# An antibody Fv against pseudoazurin, one mutation at a time

The target was pseudoazurin from Hyphomicrobiales: MLNKGAAGAMVFEPSFTKIAPGDTITFVPTDKSHNVEAFKGLIPEGATQFKSKPNEQVQIKFDAPGAYVIKCTPHVAMGMVALVQVGDAPANLEAIKTAELPNMVRKRLDADIAKITQ

The starting Fv was: VH: QVQLVQSGAEVKKPGASVKVSCKGSGYTFTDYDIHWVRQAPGQRLEWIGEIFPLVLTTKYNQKFKGRVTLTVDISASTAYMELSSLRSEDTAVYYCARFGLNATQPIGFDIWGQGTLVTVSS VL: DVVMTQSPLSLPVTPGEPASISCRSSQSLLFLGKSEFLNWYLQKPGQSPQLLIYGASNRFSGVPDRFSGSGSGTDFTLKISRVEAEDVGVYYCMQDLLAPYTFGQGTKVEIK

In silico complex, binder last:
């Protein structure tokens, strides 16, 4: 989690990650004032919600297959989002593609969606 | 001093193309989106599209679908807007604008170019 | 597209008097209960637009404190507490929530 990265201000790096169901991702607060939160409504059906404290390094286990949109709560309006693909052919991808989101979020999320593999 | 300086006025015939330049100075050019906005005589401002110089991503108003191309030359700190297949209704003042940010939120268009009049007439 | 509607479209004022401009959006500009995506610009005669207010209520750097913005969701207001001669021009609201970004029709403020 960065105040500035290769894709601009307020970014996750990498912003896109593909993992298997049951794998864990460690979210590292490289810069201060960031957290990770599951974007409600943009995670797979049955997936567990989560929200970390600011500056907290956390490990999140991703059991439910599908696509997960992750946000930094205080910086989401600036487009601070990430996409985690859990397994193949995420069933909820179309809902994520069509969600009405601020332009800055939509742009970064669409760049990550282009990296989805079936 | 932060500024955007645009190329001069253009007169074009219908069917031609126009390319307007926008040179940024006084700031790190790759840190900010550049947007293009036009204003036809007596009309409201109209958003054309945007480009982010750092990663060269673009987004266009669908109204201009296929007719507008946004580019940058990072080494010259210059953005370009090219509009093709010009029509008389494309007569307008074309602005470039920087999209500002602070630590927590978007600011909107904090710096504007001086505008470029493009006249399309037969 | 989000439709932005301003009123009044013409506003003659006496110097030293207050002025108020309304802007309404066709959908809420509030994101996640806290971020308002509404800006105000002034275009003085013969000039480019200049930013006055962002996030519905935040004055941009260098903007006099006689300018204030308020409102939430779909209804927004720009107020000038005491109009000065340099304040003449066309005022625009703009939403920057959804592309394409859209502007109101403009409100022409002039001294009578």
């Amino acid at each position: 989690m960065l105040n500035k990265g290769a894709a601009g201000a307020m970014v996750f790096e990498p912003s896109f990650t593909k993992i298997a169901p049951g794998d864990t991702i460690t979210f590292v607060p490289t810069d201060k004032s960031h957290n990770v939160e599951a974007f409600k409504g943009l995670i797979p059906e049955g997936a567990t919600q989560f929200k970390s404290k600011p500056n907290e390094q956390v490990q999140i286990k991703f059991d439910a297959p599908g696509a997960y949109v992750i946000k930094c709560t205080p910086h989401v309006a600036m487009g601070m989002v990430a996409l985690v693909q859990v397994g193949d052919a995420p069933a909820n991808l179309e809902a994520i593609k069509t969600a009405e989101l601020p332009n800055m979020v939509r742009k970064r999320l669409d760049a990550d969606i282009a990296k989805i593999t079936q | 001093q932060v500024q955007l300086v645009q190329s001069g006025a253009e007169v074009k015939k219908p069917g031609a193309s126009v390319k307007v330049s926008c040179k940024g100075s006084g700031y790190t050019f790759t840190d900010y989106d550049i947007h293009w906005v036009r204003q036809a005589p007596g009309q409201r401002l109209e958003w054309i599209g945007e480009i982010f110089p750092l990663v060269l991503t673009t987004k266009y108003n669908q109204k201009f679908k296929g007719r507008v191309t946004l580019t940058v030359d990072i080494s010259a700190s210059t953005a370009y807007m090219e509009l093709s297949s010009l029509r008389s209704e494309d007569t307008a003042v074309y602005y470039c604008a920087r999209f500002g940010l602070n630590a927590t939120q978007p600011i909107g268009f904090d710096i504007w170019g001086q505008g470029t009049l493009v006249t399309v007439s037969s | 597209d989000v439709v932005m509607t301003q009123s009044p479209l013409s506003l003659p004022v006496t110097p030293g008097e207050p002025a108020s401009i309304s802007c309404r959006s066709s959908q809420s500009l509030l994101f996640l209960g806290k971020s308002e995506f509404l800006n105000w610009y002034l275009q003085k005669p013969g000039q480019s637009p200049q930013l006055l207010i962002y996030g519905a209520s935040n004055r941009f750097s260098g903007v006099p404190d006689r300018f204030s913005g308020s409102g939430s969701g779909t209804d927004f207001t720009l107020k000038i507490s005491r109009v000065e001669a340099e304040d003449v021009g066309v005022y625009y609201c703009m939403q920057d929530l959804l592309a394409p970004y859209t502007f109101g029709q403009g409100t022409k403020v002039e001294i009578k």

Numbering is sequential along each chain. Binder residues are marked VH or VL, and unmarked residues belong to the target. Every structure and binding outcome here was predicted by computation, not measured.

The site comprised a loop from Lys4 to Met10, a largely hydrophobic patch around Phe39, Val76, Ala77 and Met78, and a stretch running from Glu100 into a helix bearing Asn103, Met104 and Lys107. In the starting model, VH covered the first loop, CDR-H3 and CDR-L1 shared the patch, and both chains converged on Asn103.

## 1. VH A103V

When introduced into CDR-H3, VH A103V had no appreciable effect on predicted binding. Alanine only grazed Met10, His75 and Met78, and valine did the same despite its extra methyl groups. The starting design remained the baseline.

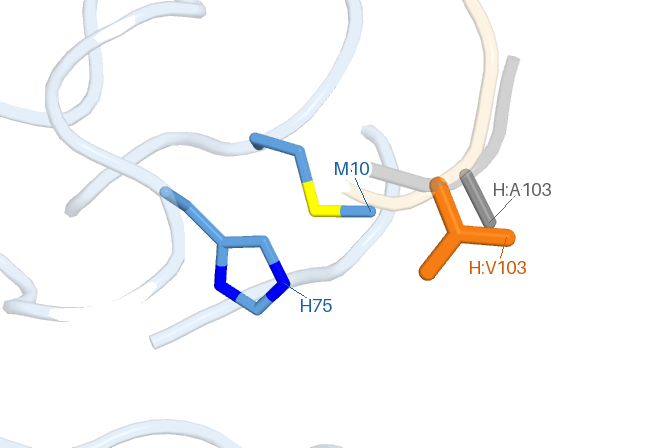
VH A103V near Met10 and His75, with the old side chain gray, the new one orange and target residues blue. Here and below, any dashes link polar atoms that lie close in one sampled model; a bond that most other predictions lack is treated as absent in the text.

## 2. VH L54M

Against the baseline, the VH L54M variant tied on predicted affinity and was set aside. This CDR-H2 leucine rested against Ala7, while methionine stretched across Ala6, Ala7 and Gly8. These small loop residues may offer too little surface to reward a longer, more flexible side chain.

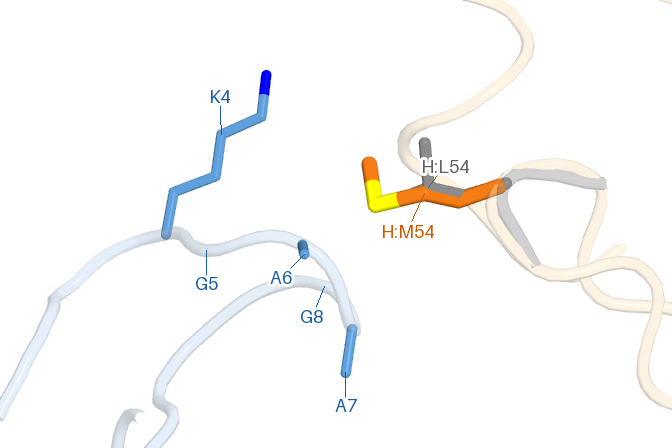
VH L54M beside the target loop from Lys4 to Gly8.

## 3. VL F37M

With VL F37M, computed affinity fell sharply. The CDR-L1 phenylalanine had lain against Ala77 and Pro102, and a flat ring generally makes a good partner for proline. The methionine variant could not be placed reliably, so its contacts offered no explanation. Phenylalanine stayed.

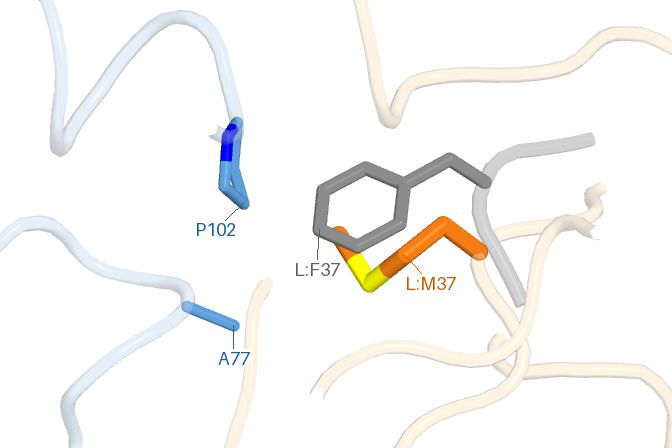
VL F37M with Ala77 and Pro102.

## 4. VH A103E

Introducing VH A103E improved predicted binding, and this design became the baseline. Where alanine had merely skimmed the surface, the glutamate residue made a backbone-mediated hydrogen bond with His75. Since valine had changed little, the gain plausibly came from this polar anchoring of CDR-H3 more than from added bulk.

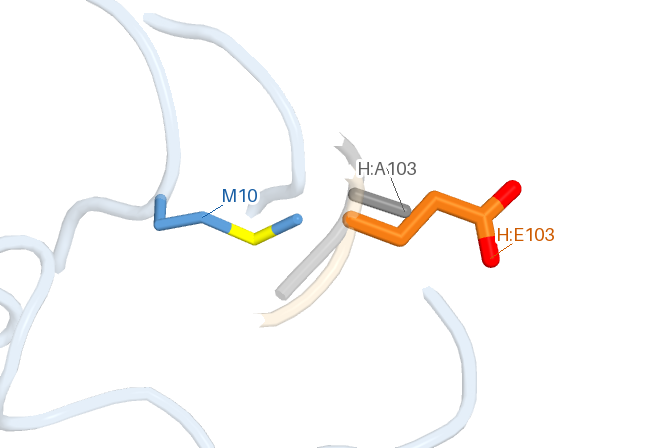
VH A103E near Met10.

## 5. VH D31Q

The VH D31Q variant matched the baseline in modelled affinity and was not kept. In CDR-H1, aspartate's salt bridge to Lys4 gave way to a hydrogen bond from glutamine. Lys4 thus seemed about as well served by a neutral polar partner as by a charged one.

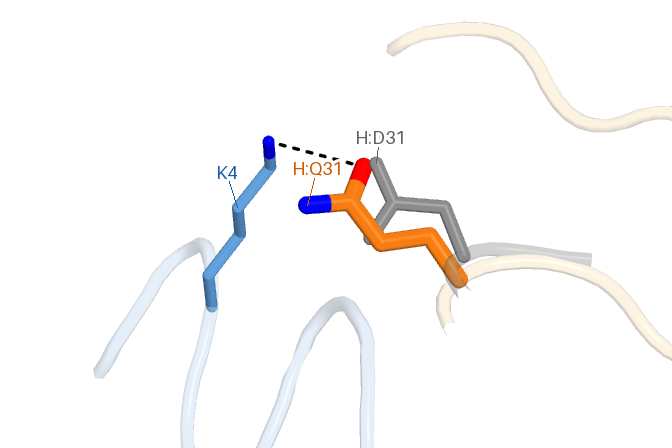
VH D31Q beside Lys4.

## 6. VH E50Y

Under VH E50Y, predicted affinity went down. The CDR-H2 glutamate had hydrogen-bonded to Asn103 and lain along Lys107 in a salt bridge, whereas tyrosine scarcely reached either. VH Lys59 also lost its bond to Asn103, VH Phe52 left Gly8 and VH Pro106 left Met104, although VL Leu32 picked up Val76. A bulky neutral ring apparently could not replace the carboxylate, which was retained.

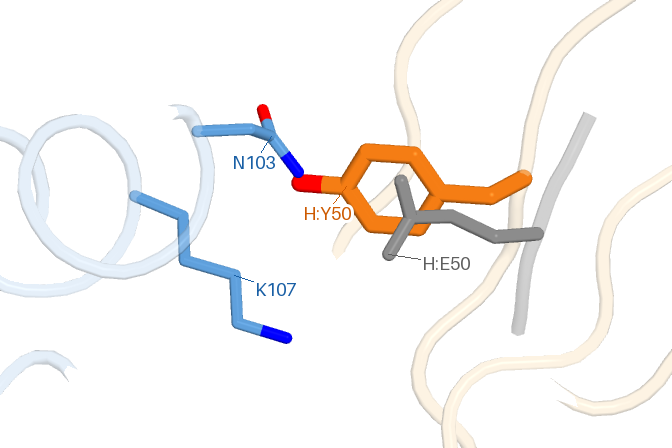
VH E50Y with Asn103 and Lys107.

## 7. VL L97F

Placed in CDR-L3, VL L97F strengthened predicted binding and was carried forward. Leucine had contacted Pro102, while phenylalanine spread over Glu100, Leu101 and Pro102 and preserved the main-chain hydrogen bond with Asn103. The broader ring probably covered this loop more fully without disturbing the backbone pairing.

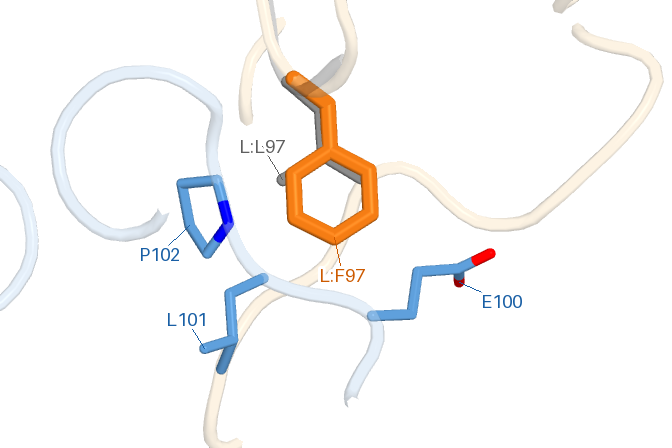
VL L97F alongside Glu100, Leu101 and Pro102.

## 8. VH D33L

Against the baseline, VH D33L lost on computed affinity and was dropped. The CDR-H1 aspartate had formed a salt bridge with Lys107, which leucine only brushed. VH Lys59 now leaned on Lys107 and VL Leu32 on Val76, but VL Phe97 lost Glu100. As at VH position 50, removing an acidic partner of Lys107 was the likely cost.

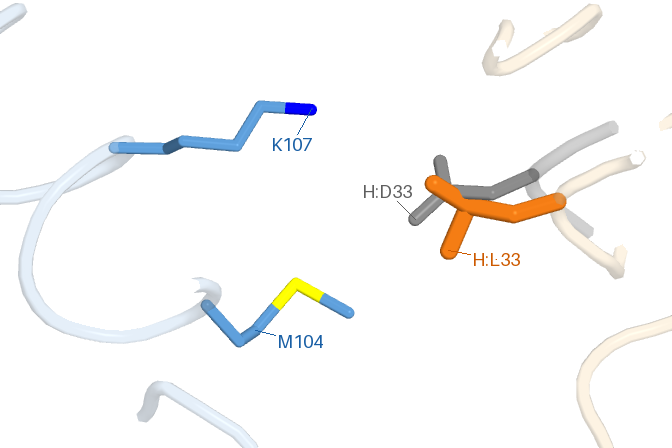
VH D33L near Met104 and Lys107.

## 9. VL S35I

With VL S35I, predicted affinity held steady. Serine in this CDR-L1 position had only marginal contact with Ala77, and isoleucine added hydrophobic bulk without engaging it further. The baseline was unchanged.

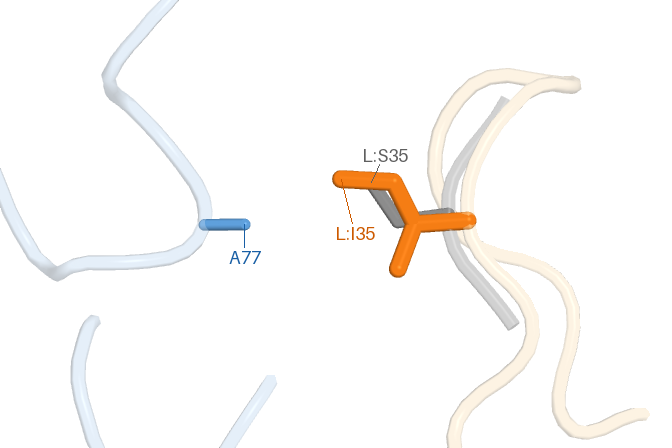
VL S35I near Ala77.

## 10. VL F97Y

Introducing VL F97Y left modelled binding about the same, so phenylalanine stayed. Tyrosine kept Glu100, Pro102 and the main-chain bond to Asn103 but gave up Leu101, while VL Phe31 gained Val105 and VL Leu32 gained Val76. The ring seemed to be the useful feature, with the hydroxyl simply tolerated.

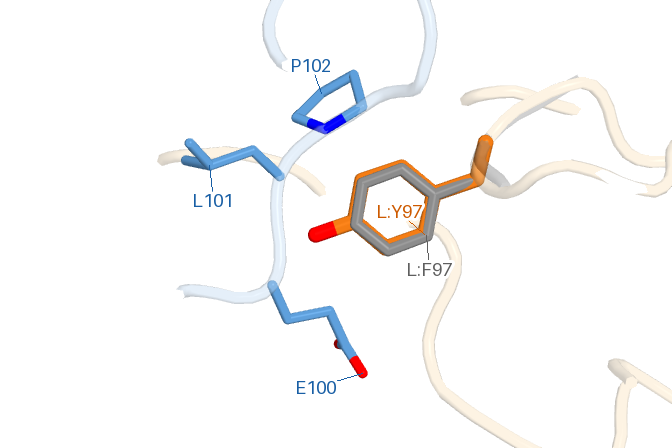
VL F97Y alongside Glu100, Leu101 and Pro102.

## 11. VL A99Y

The VL A99Y variant fell far behind the baseline in predicted affinity and was discarded. This CDR-L3 alanine had hardly met Asn103, whereas tyrosine pressed against it and added a backbone-mediated hydrogen bond. However, VH Glu50 and VH Lys59 both lost their hydrogen bonds to Asn103, and VH Glu50 no longer lay along Lys107. The large ring probably disrupted a polar network worth more than its own new contacts.

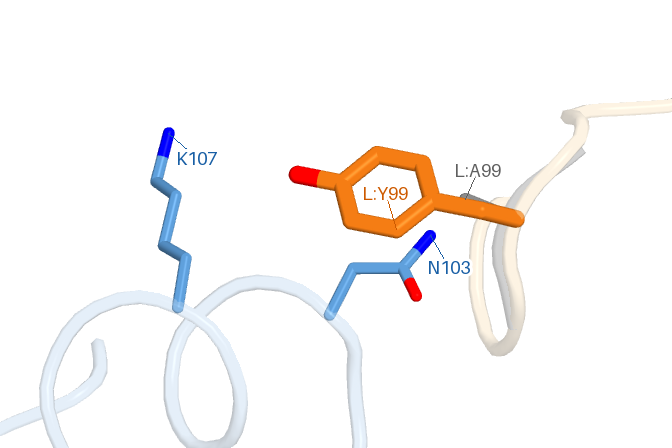
VL A99Y with Asn103 and Lys107.

## 12. VL S35W

Under VL S35W, computed affinity went up, and the mutation joined the baseline. Serine had sat at the fringe of Ala77, but tryptophan settled onto both Val76 and Ala77. The long, flat indole appeared to reach hydrophobic surface that neither serine nor isoleucine could.

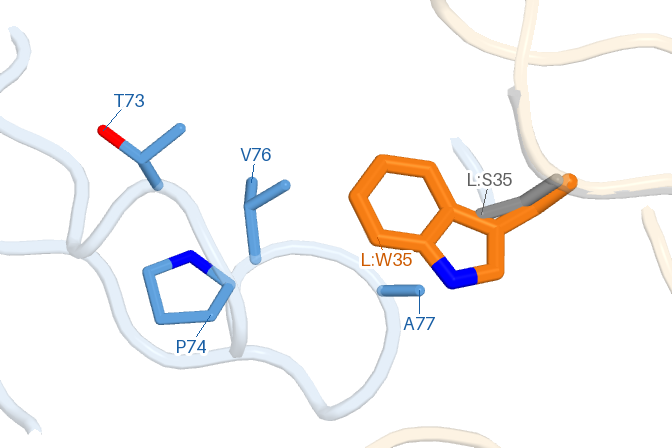
VL S35W with Thr73, Pro74, Val76 and Ala77.

## 13. VL F37V

Introducing VL F37V severely impaired predicted binding, and it was not kept. Phenylalanine sat against Pro102 in the baseline, and valine fell almost out of reach. VH Glu50 lost its packing and salt bridge with Lys107, and VH Phe52 lost Gly8. New contacts from VL Phe31 to Val105 and VL Leu32 to Val76 did not compensate. Together with the methionine result, this suggested that the ring helped seat the whole Fv.

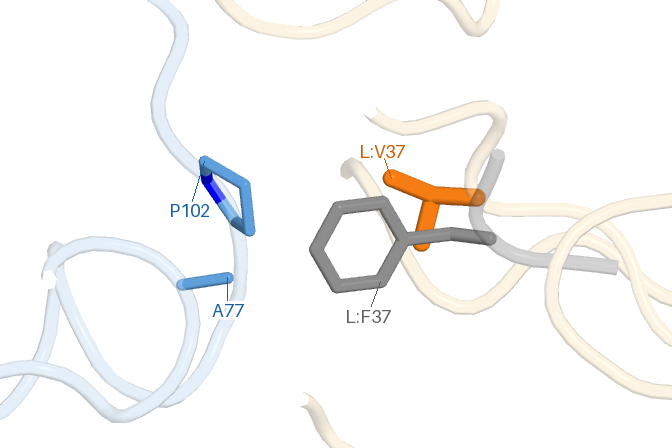
VL F37V with Ala77 and Pro102.

## 14. VH T104W

Against the baseline, VH T104W tied on modelled affinity. The CDR-H3 threonine lightly touched Pro74, His75, Ala77 and Met78, and tryptophan made similarly glancing contact with Pro74, His75 and Met78. Here the indole apparently found no surface to settle on, and threonine was retained.

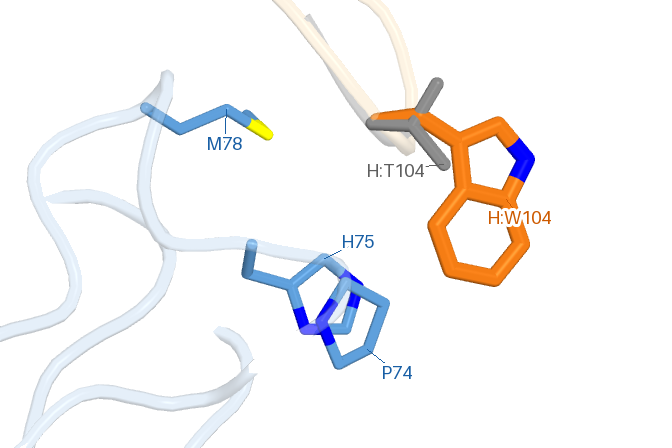
VH T104W near Pro74, His75 and Met78.

## 15. VH F99Y

With VH F99Y, predicted affinity stayed level, and the baseline stood. Either ring at this CDR-H3 position rested on Met104. With tyrosine, VH Leu101 and VH Pro106 lost contact with that methionine while VL Phe31 gained Val105, a rearrangement with no evident net benefit.

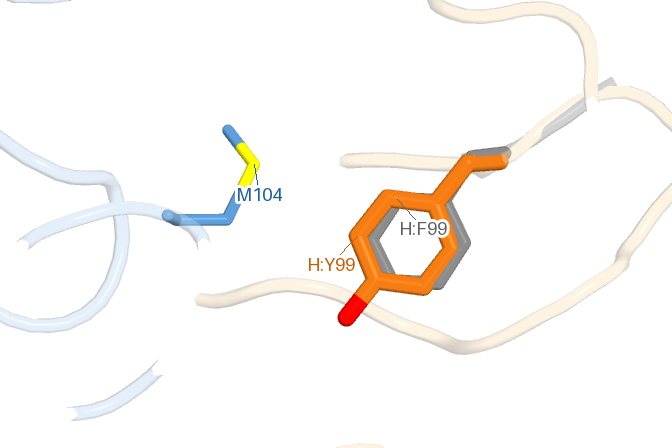
VH F99Y beside Met104.

## 16. VL A99L

Introducing VL A99L made little difference to computed binding, and alanine stayed. Leucine fitted more closely against Asn103 and VL Phe31 gained Val105, but VH Lys59 lost its bond to Asn103, and VH Phe99 and VH Leu101 lost Met104. Unlike tyrosine, leucine spared the contacts of VH Glu50, which may explain why it was tolerated.

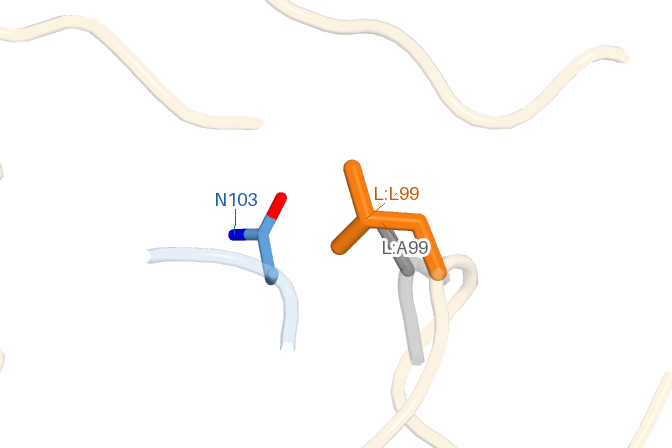
VL A99L beside Asn103.

## 17. VL Q27H

The VL Q27H variant drew level with the baseline in predicted affinity and was not adopted. Histidine preserved the CDR-L1 glutamine's hydrogen bond to Glu100 and also laid its ring against that residue. Either polar side chain seemed adequate.

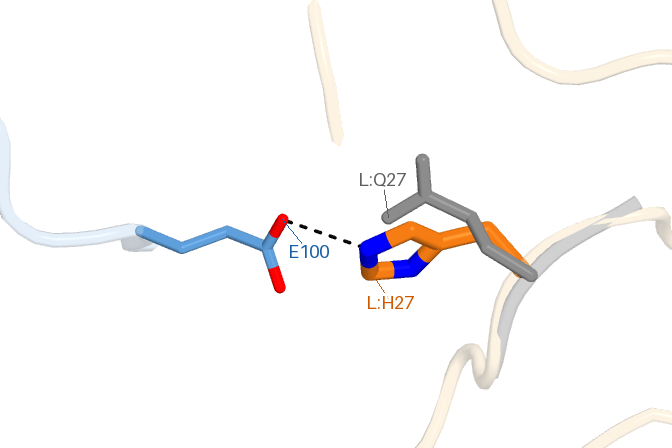
VL Q27H beside Glu100.

## The best design and what the target wants

The best design carried VH A103E, VL L97F and VL S35W, and its predicted binding was far better than that of the starting Fv.

Its sequence was: VH: QVQLVQSGAEVKKPGASVKVSCKGSGYTFTDYDIHWVRQAPGQRLEWIGEIFPLVLTTKYNQKFKGRVTLTVDISASTAYMELSSLRSEDTAVYYCARFGLNETQPIGFDIWGQGTLVTVSS VL: DVVMTQSPLSLPVTPGEPASISCRSSQSLLFLGKWEFLNWYLQKPGQSPQLLIYGASNRFSGVPDRFSGSGSGTDFTLKISRVEAEDVGVYYCMQDFLAPYTFGQGTKVEIK

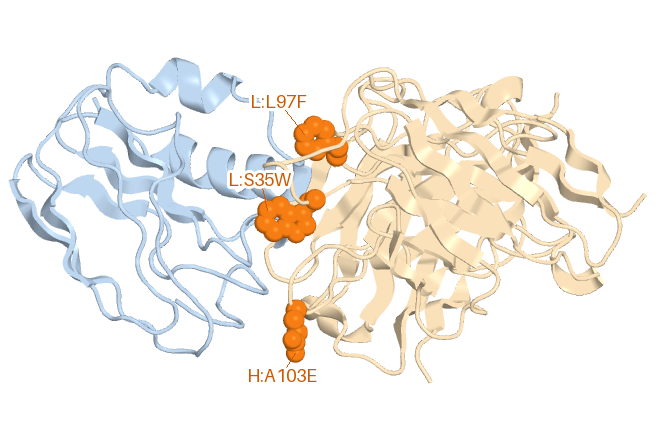
The final complex, with pseudoazurin pale blue, the Fv pale orange and the side chains that differ from the start as orange spheres.

The predictions favored a polar center around Asn103 and Lys107. Acidic side chains at VH 33 and VH 50 paired with Lys107, while VH Glu50, VH Lys59, VL Tyr101 and the backbone of VL 97 hydrogen-bonded to Asn103. Beside it, they favored aromatic rings: phenylalanine at VL 37 against Pro102, phenylalanine or tyrosine at VL 97 over the same loop, and tryptophan at VL 35 on Val76 and Ala77. Glutamate was preferred at VH 103, near His75, whereas VH 31 and VL 27 accepted other hydrogen-bonding side chains.

The models argued against replacing the acids around Lys107 with hydrophobic or aromatic residues, removing the ring at VL 37, or crowding Asn103 with tyrosine at VL 99. Larger side chains were predicted to help only where they engaged the target and left that polar center intact, and even then extra contact did not guarantee a gain.